The target is a PqqD family protein from Sulfolobaceae.

Target sequence: MELKKRIKLKEEKFGVVVFDTETEKVFVTNNIGKEIIEKLKEGKNLNQIVDELVKEYEEDSEQIRKDVNEFIEQLKKMDLVKE

Starting minibinder: GRFNKFSELNRRLNEIMEEVQKVKREGKGDENEELLDFLEESAEELEEEIEKAEEKTEDEDDIAILEVLLEIAEFILEMIEQVRREIRRRRRSQ

Here is the predicted structure of the unmutated complex.
Amino acid sequence: MELKKRIKLKEEKFGVVVFDTETEKVFVTNNIGKEIIEKLKEGKNLNQIVDELVKEYEEDSEQIRKDVNEFIEQLKKMDLVKE
Amino acid sequence: GRFNKFSELNRRLNEIMEEVQKVKREGKGDENEELLDFLEESAEELEEEIEKAEEKTEDEDDIAILEVLLEIAEFILEMIEQVRREIRRRRRSQ
């Protein structure tokens, strides 16, 4: 899974603004969502992303996995990622 | 979720933009002006929801996110007016 090539990212203090240059749709998220997006750009899969966030935030892995899945589903609904 | 607290507002704005883009490309006839009126009303309702969410929000980063969402709503409203003018121009040119 990876971001579509037409997507542009604008880093902000609060997180990141994601812009689709073809549809002009905009997706806005906070700094934690920005981390997930950066890991997707690095080519990491869902399991790798979850594992890294579990280490970083020292939270229950099931809860983090659920949160990451929800975030990825939102990216899919907005047509921002390809499989 | 915590990564995307305002994702539903963002999604609804993008759905409206998608419909506006369809009308912009292919719109003609009275039903498309009625659709634009509906889309405008929907965007204004979302603006109101975003403003209410901002009133309840204390976190500065969350407020900044809501302000970007408000800017998106305002852009959609500008686009709707542009498309409305284009549809009316097409009718006069026929």

All structures and binding effects described here are computed predictions, and none was measured experimentally.

## Mutant 1: A64→V

Binder A64, in helix 3, rests against target F14. What does A64→V do?

Predicted binding is weaker, so the starting design remains the baseline. Valine still meets F14, and the contacts do not explain the loss. Its branched side chain may suit the helix less well than alanine.

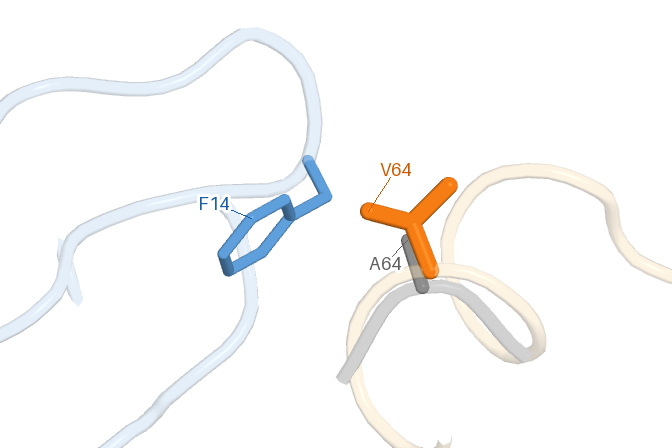
A64→V beside target F14, with the old side chain gray, the new one orange and the target residue blue. The close-ups each come from a single predicted structure, whose polar contacts are dashed; the text goes by what most predictions agree on, which may be fewer bonds.

## Mutant 2: N14→K

In helix 1, binder N14 lies against target K25 and hydrogen-bonds to the backbone of target V26. How does N14→K fare?

The mutant is a far poorer predicted binder, and the model cannot place it reliably. Lysine probably cannot reproduce the short amide's bond to the target strand, and it may also repel K25.

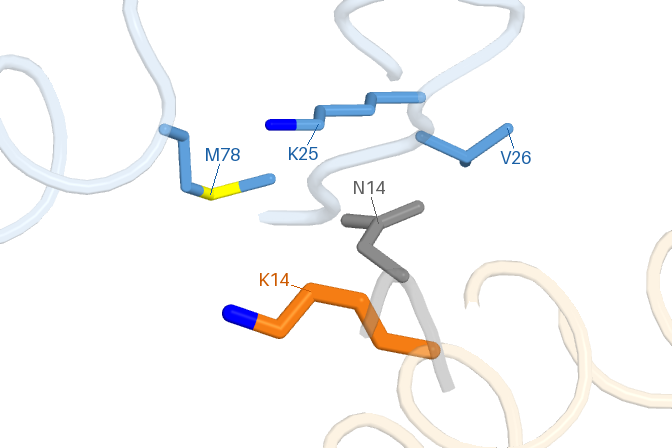
N14→K with target K25, V26 and M78.

## Mutant 3: R2→K, L69→A, F75→Y

R2, in the binder's opening loop, makes a backbone hydrogen bond to target N30 and salt bridges to target E59 and D67. In binder helix 3, L69 grazes target V28, while F75 has no lasting contact. What follows from R2→K, L69→A and F75→Y together?

Predicted binding is about the same, and the baseline stays. K2 keeps the E59 salt bridge, touches target I32 and makes a backbone hydrogen bond to D67, while Y75 bonds to target E24. Binder F3 trades target T29, I36 and V68 for L53 and Y57. The gains and losses may cancel.

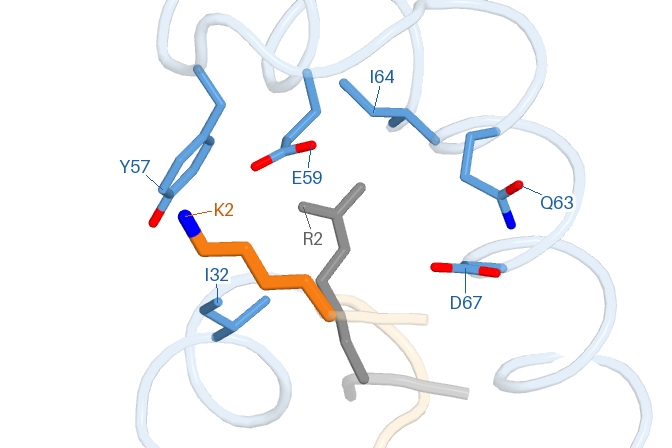
R2→K with nearby target residues, including I32, E59 and D67.

## Mutant 4: E18→W

Binder E18, in helix 1, leans on target K25 and forms a salt bridge with it. What is the effect of E18→W?

The predicted effect is negative. Tryptophan finds no steady partner, so the likely cost is a lost charge pair with nothing to replace it.

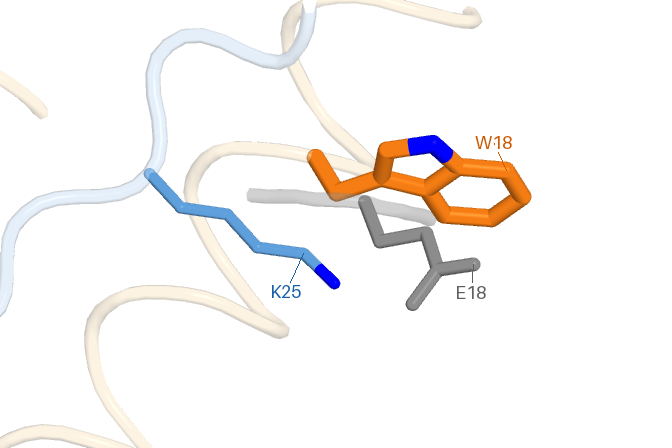
E18→W beside target K25.

## Mutant 5: V68→L

Binder V68, in helix 3, nestles against target F14 and V28. How does V68→L compare?

By the model, this mutant is less likely to bind, and its position on the target is uncertain. Leucine is also hydrophobic, so its extra length or different shape may be the problem.

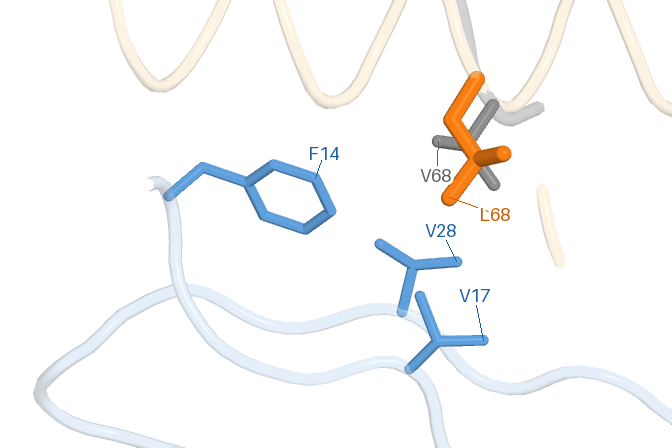
V68→L with target F14, V17 and V28.

## Mutant 6: E18→Y

The baseline still pairs its E18 with target K25. What happens with E18→Y?

Predicted binding weakens. Like tryptophan, tyrosine makes no persistent contact, which supports the inference that the negative charge is what matters here.

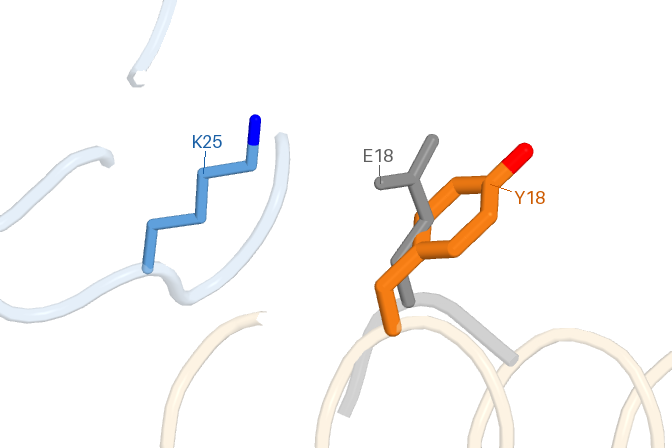
E18→Y beside target K25.

## Mutant 7: F75→N

Binder F75, in helix 3, has no regular partner on the target. What does F75→N bring?

The predicted effect is about neutral, and the edit is not kept. Asparagine also stays unengaged, although binder L69 now settles against target V28. Position 75 seems to contribute little.

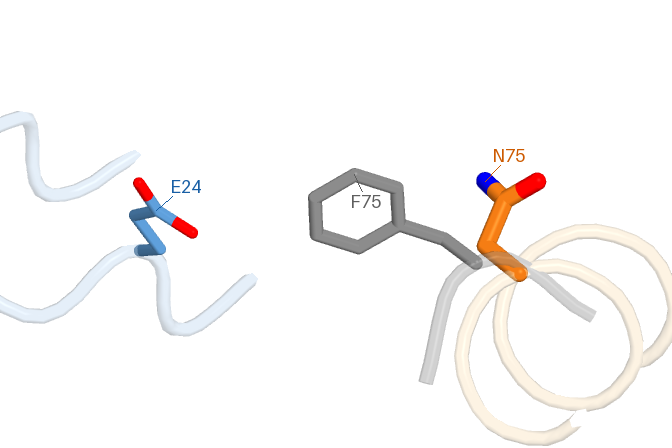
F75→N with target E24.

## Mutant 8: S7→L

Binder S7, in helix 1, touches target Q74. How does S7→L fare?

Predicted binding is stronger, and this mutant becomes the baseline. Leucine reaches target F27, E70 and F71 as well as Q74, probably covering an aromatic patch that serine is too small and polar to fill.

Elsewhere, binder N4 gains a hydrogen bond to target E70, and binder L69 meets target V28. The gain comes even though binder R2 loses its salt bridge to target D67 and binder F3 lets go of target T29 and F71.

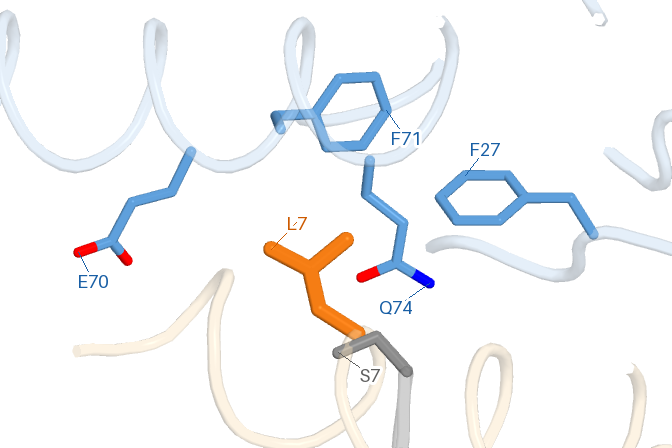
S7→L with target F27, E70, F71 and Q74.

## Mutant 9: F75→Y

With L7 in place, binder F75 still lacks a steady contact. What does F75→Y do alone?

Predicted binding hardly changes, so F75 stays. Tyrosine only brushes target E24, again suggesting a position at the margin of the interface.

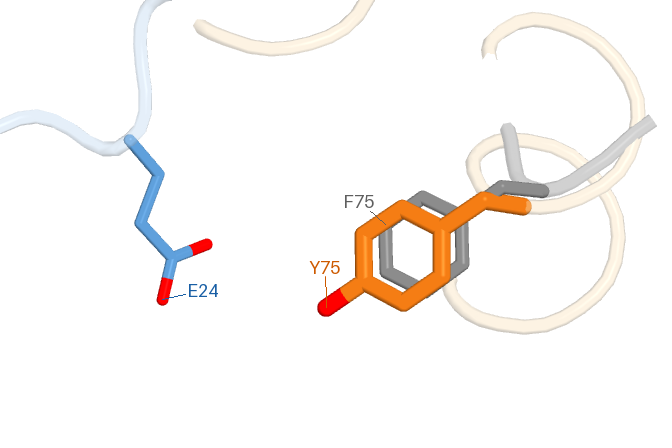
F75→Y with target E24.

## Mutant 10: N4→R, F6→Y, E60→Q

In the binder's opening loop, N4 hydrogen-bonds to target E70 and F6 skims target V28. Binder E60, in helix 3, just reaches target K13. What comes of N4→R, F6→Y and E60→Q?

The predicted effect is strongly negative. R4 forms salt bridges with target D67 and E70, but Y6 and Q60 hold no contacts, and binder I65 loses target V28. The altered loop may shift how helix 3 sits, though no single edit can be blamed. New salt bridges do not guarantee a better prediction.

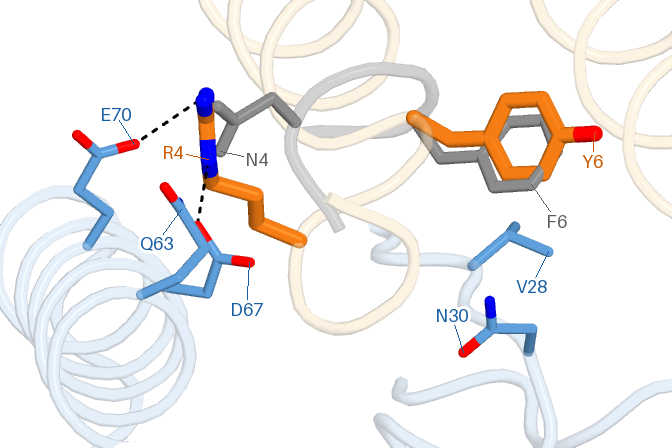
N4→R and F6→Y with target V28, N30, Q63, D67 and E70.

## Mutant 11: R2→A, D61→Q, L69→V

Binder R2 now lies against target I32. In binder helix 3, D61 forms a salt bridge with target K13 and touches target F14, while L69 meets target V28. How do R2→A, D61→Q and L69→V fare together?

This is a much poorer predicted binder. A2 only grazes target N30, and V69 scarcely reaches V28. Q61 keeps F14 and hydrogen-bonds to target N31, but the salt bridge is gone. Binder L7 also loses target E70, and binder I65 loses V28. Thinner packing and the missing charge may add up.

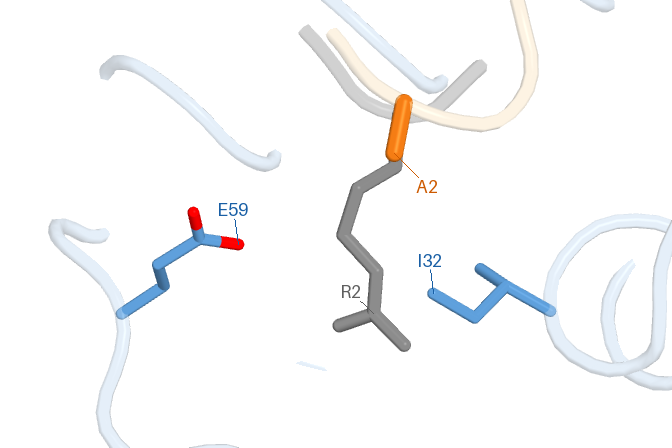
R2→A with target I32 and E59.

## Mutant 12: F6→K, L7→M, I72→W

Binder F6 brushes target V28, and binder L7 covers target F27, E70, F71 and Q74. Binder I72, in helix 3, sits on target V26. What do F6→K, L7→M and I72→W do?

The mutant is less likely to bind, by the model. K6 has no stable partner, M7 keeps leucine's contacts except E70, and W72 spans target K25 and V26. Binder R2 regains its salt bridge to target D67, while binder N4 loses its bond to E70. A looser hold around E70 or the bulk of tryptophan could be responsible.

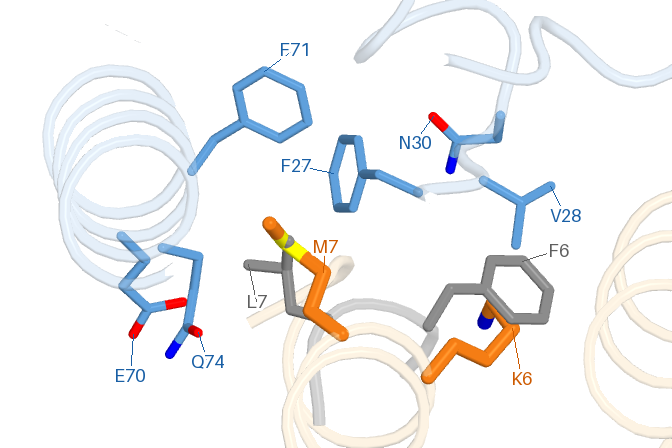
L7→M and F6→K with target F27, V28, N30, E70, F71 and Q74.

## Mutant 13: E60→M

Binder E60, in helix 3, makes only glancing contact with target K13. Does E60→M change the prediction?

Predicted binding is essentially unchanged, and the baseline stays. Methionine makes no lasting contact, suggesting that the glutamate's charge adds little.

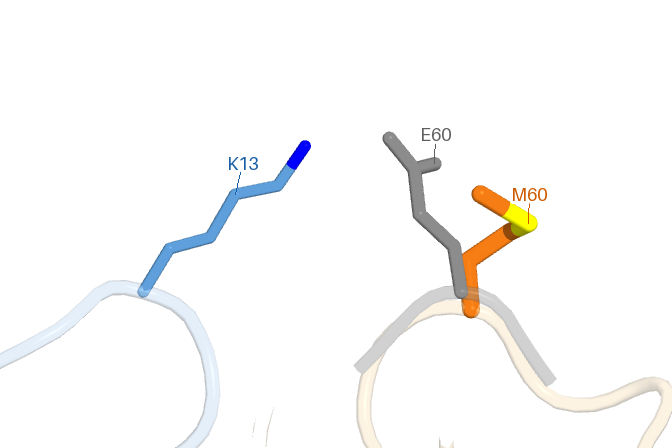
E60→M with target K13.

## Mutant 14: E60→Q

What about E60→Q alone, which keeps the shape of the binder side chain near target K13 but removes its charge?

The predicted effect is again about neutral, and E60 stays. Glutamine does not engage the target. The large loss in mutant 10 therefore probably involves its loop edits.

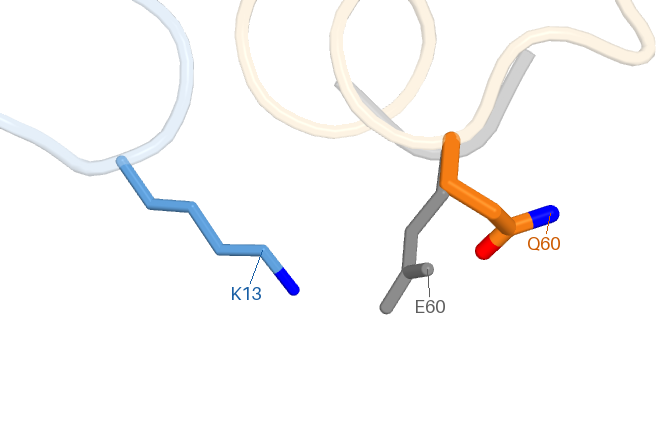
E60→Q with target K13.

## Mutant 15: R2→F, Q21→L, I65→L

Binder R2 touches target I32, and binder Q21, in helix 1, hydrogen-bonds to target E24. Binder I65, in helix 3, fits against target F14, V28 and N30. What follows from R2→F, Q21→L and I65→L?

Predicted binding is far weaker. No dependable bound arrangement emerges, so contacts cannot identify the cause. Leucine cannot make the side-chain hydrogen bond of Q21, but the lost charge at position 2 or the new branching at 65 may matter too.

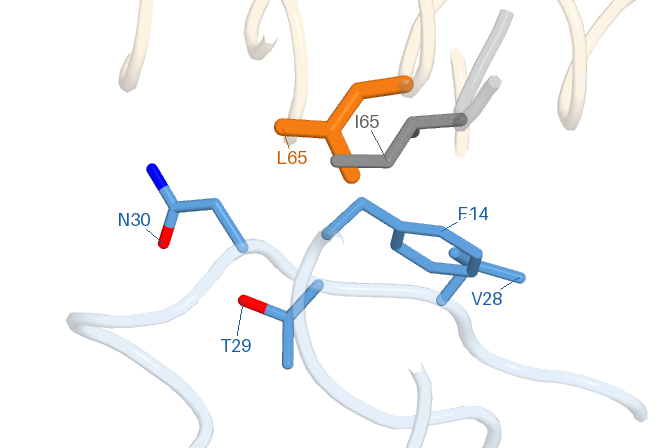
I65→L with target F14, V28, T29 and N30.

## Mutant 16: F3→M, E8→D, I65→V

In the binder, loop residue F3 lies against target I32 and D67, E8 in helix 1 has no steady partner, and I65 meets target F14, V28 and N30. What follows from F3→M, E8→D and I65→V?

The mutant is a better predicted binder and becomes the baseline. M3 keeps I32 and D67 and adds target Y57 and I64. V65 retains isoleucine's partners and adds target T29, while D8 stays unengaged. Binder F6 now rests on target N30, and binder D61 and D62 hydrogen-bond to target N31 and N30, respectively.

Flexible methionine may fit better between the target's helices, and the smaller valine may let helix 3 sit closer. Neither edit is tested alone, so the credit belongs to the combination.

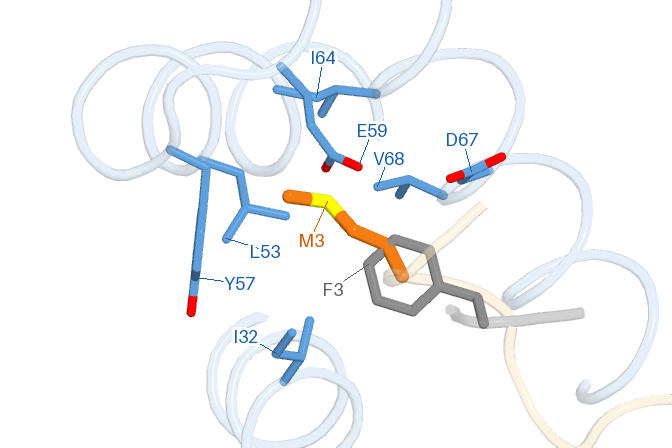
F3→M with surrounding target residues, including I32, Y57, I64 and D67.

## Mutant 17: F6→I

Binder F6, in the opening loop, now lies against target N30. How does F6→I compare?

Predicted binding is weaker, so F6 stays. Isoleucine only skims target V28. Binder R11 gains target Q74, but binder G1 loses its backbone bond to target D67, and binder R2 leaves target I32 and Y57. The phenyl ring may help position the whole loop.

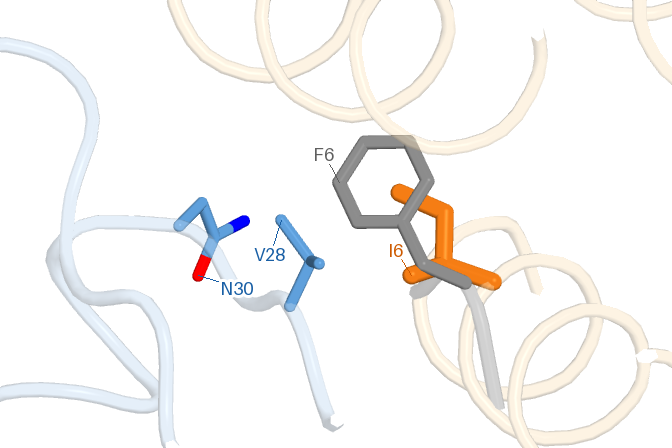
F6→I with target V28 and N30.

## What this target wants

Mutant 16 is the best design overall. It carries F3→M, S7→L, E8→D and I65→V, has a confidently modelled interface, and is a far better predicted binder than the start.

Final sequence: GRMNKFLDLNRRLNEIMEEVQKVKREGKGDENEELLDFLEESAEELEEEIEKAEEKTEDEDDIAVLEVLLEIAEFILEMIEQVRREIRRRRRSQ

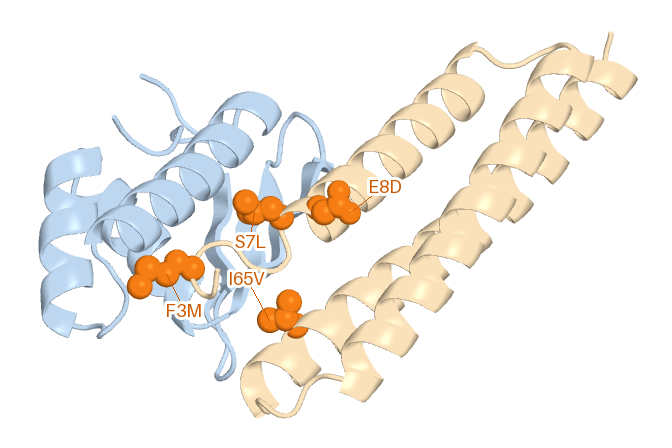
The final complex, with the target pale blue, the binder pale orange and side chains that differ from the start as orange spheres.

On binder helix 1, the predictions favor leucine at position 7, over target F27 and F71, the only edit that helps when tested alone. The rest of this face is polar. The amides of N10 and N14 bond to the target backbone at V28 and V26, and Q21 bonds to target E24. Glutamate is favored over aromatics at binder position 18, although its salt bridge is not among the final contacts.

On helix 3, they favor compact hydrophobic side chains. Binder A64, V65 and V68 gather around target F14, with V65, V68 and L69 covering target V28 and I72 covering target V26. Binder D61 and D62 supply hydrogen bonds beside this patch. In the binder's opening loop, the favored combination has R2 and M3 against target I32 and Y57, N4 bonded to target E70, and F6 on target N30.

Binder positions 60 and 75 tolerate the edits tried singly. The predictions argue against lysine at 14, aromatics at 18, isoleucine at 6, and even modest extra bulk at 64 or 68.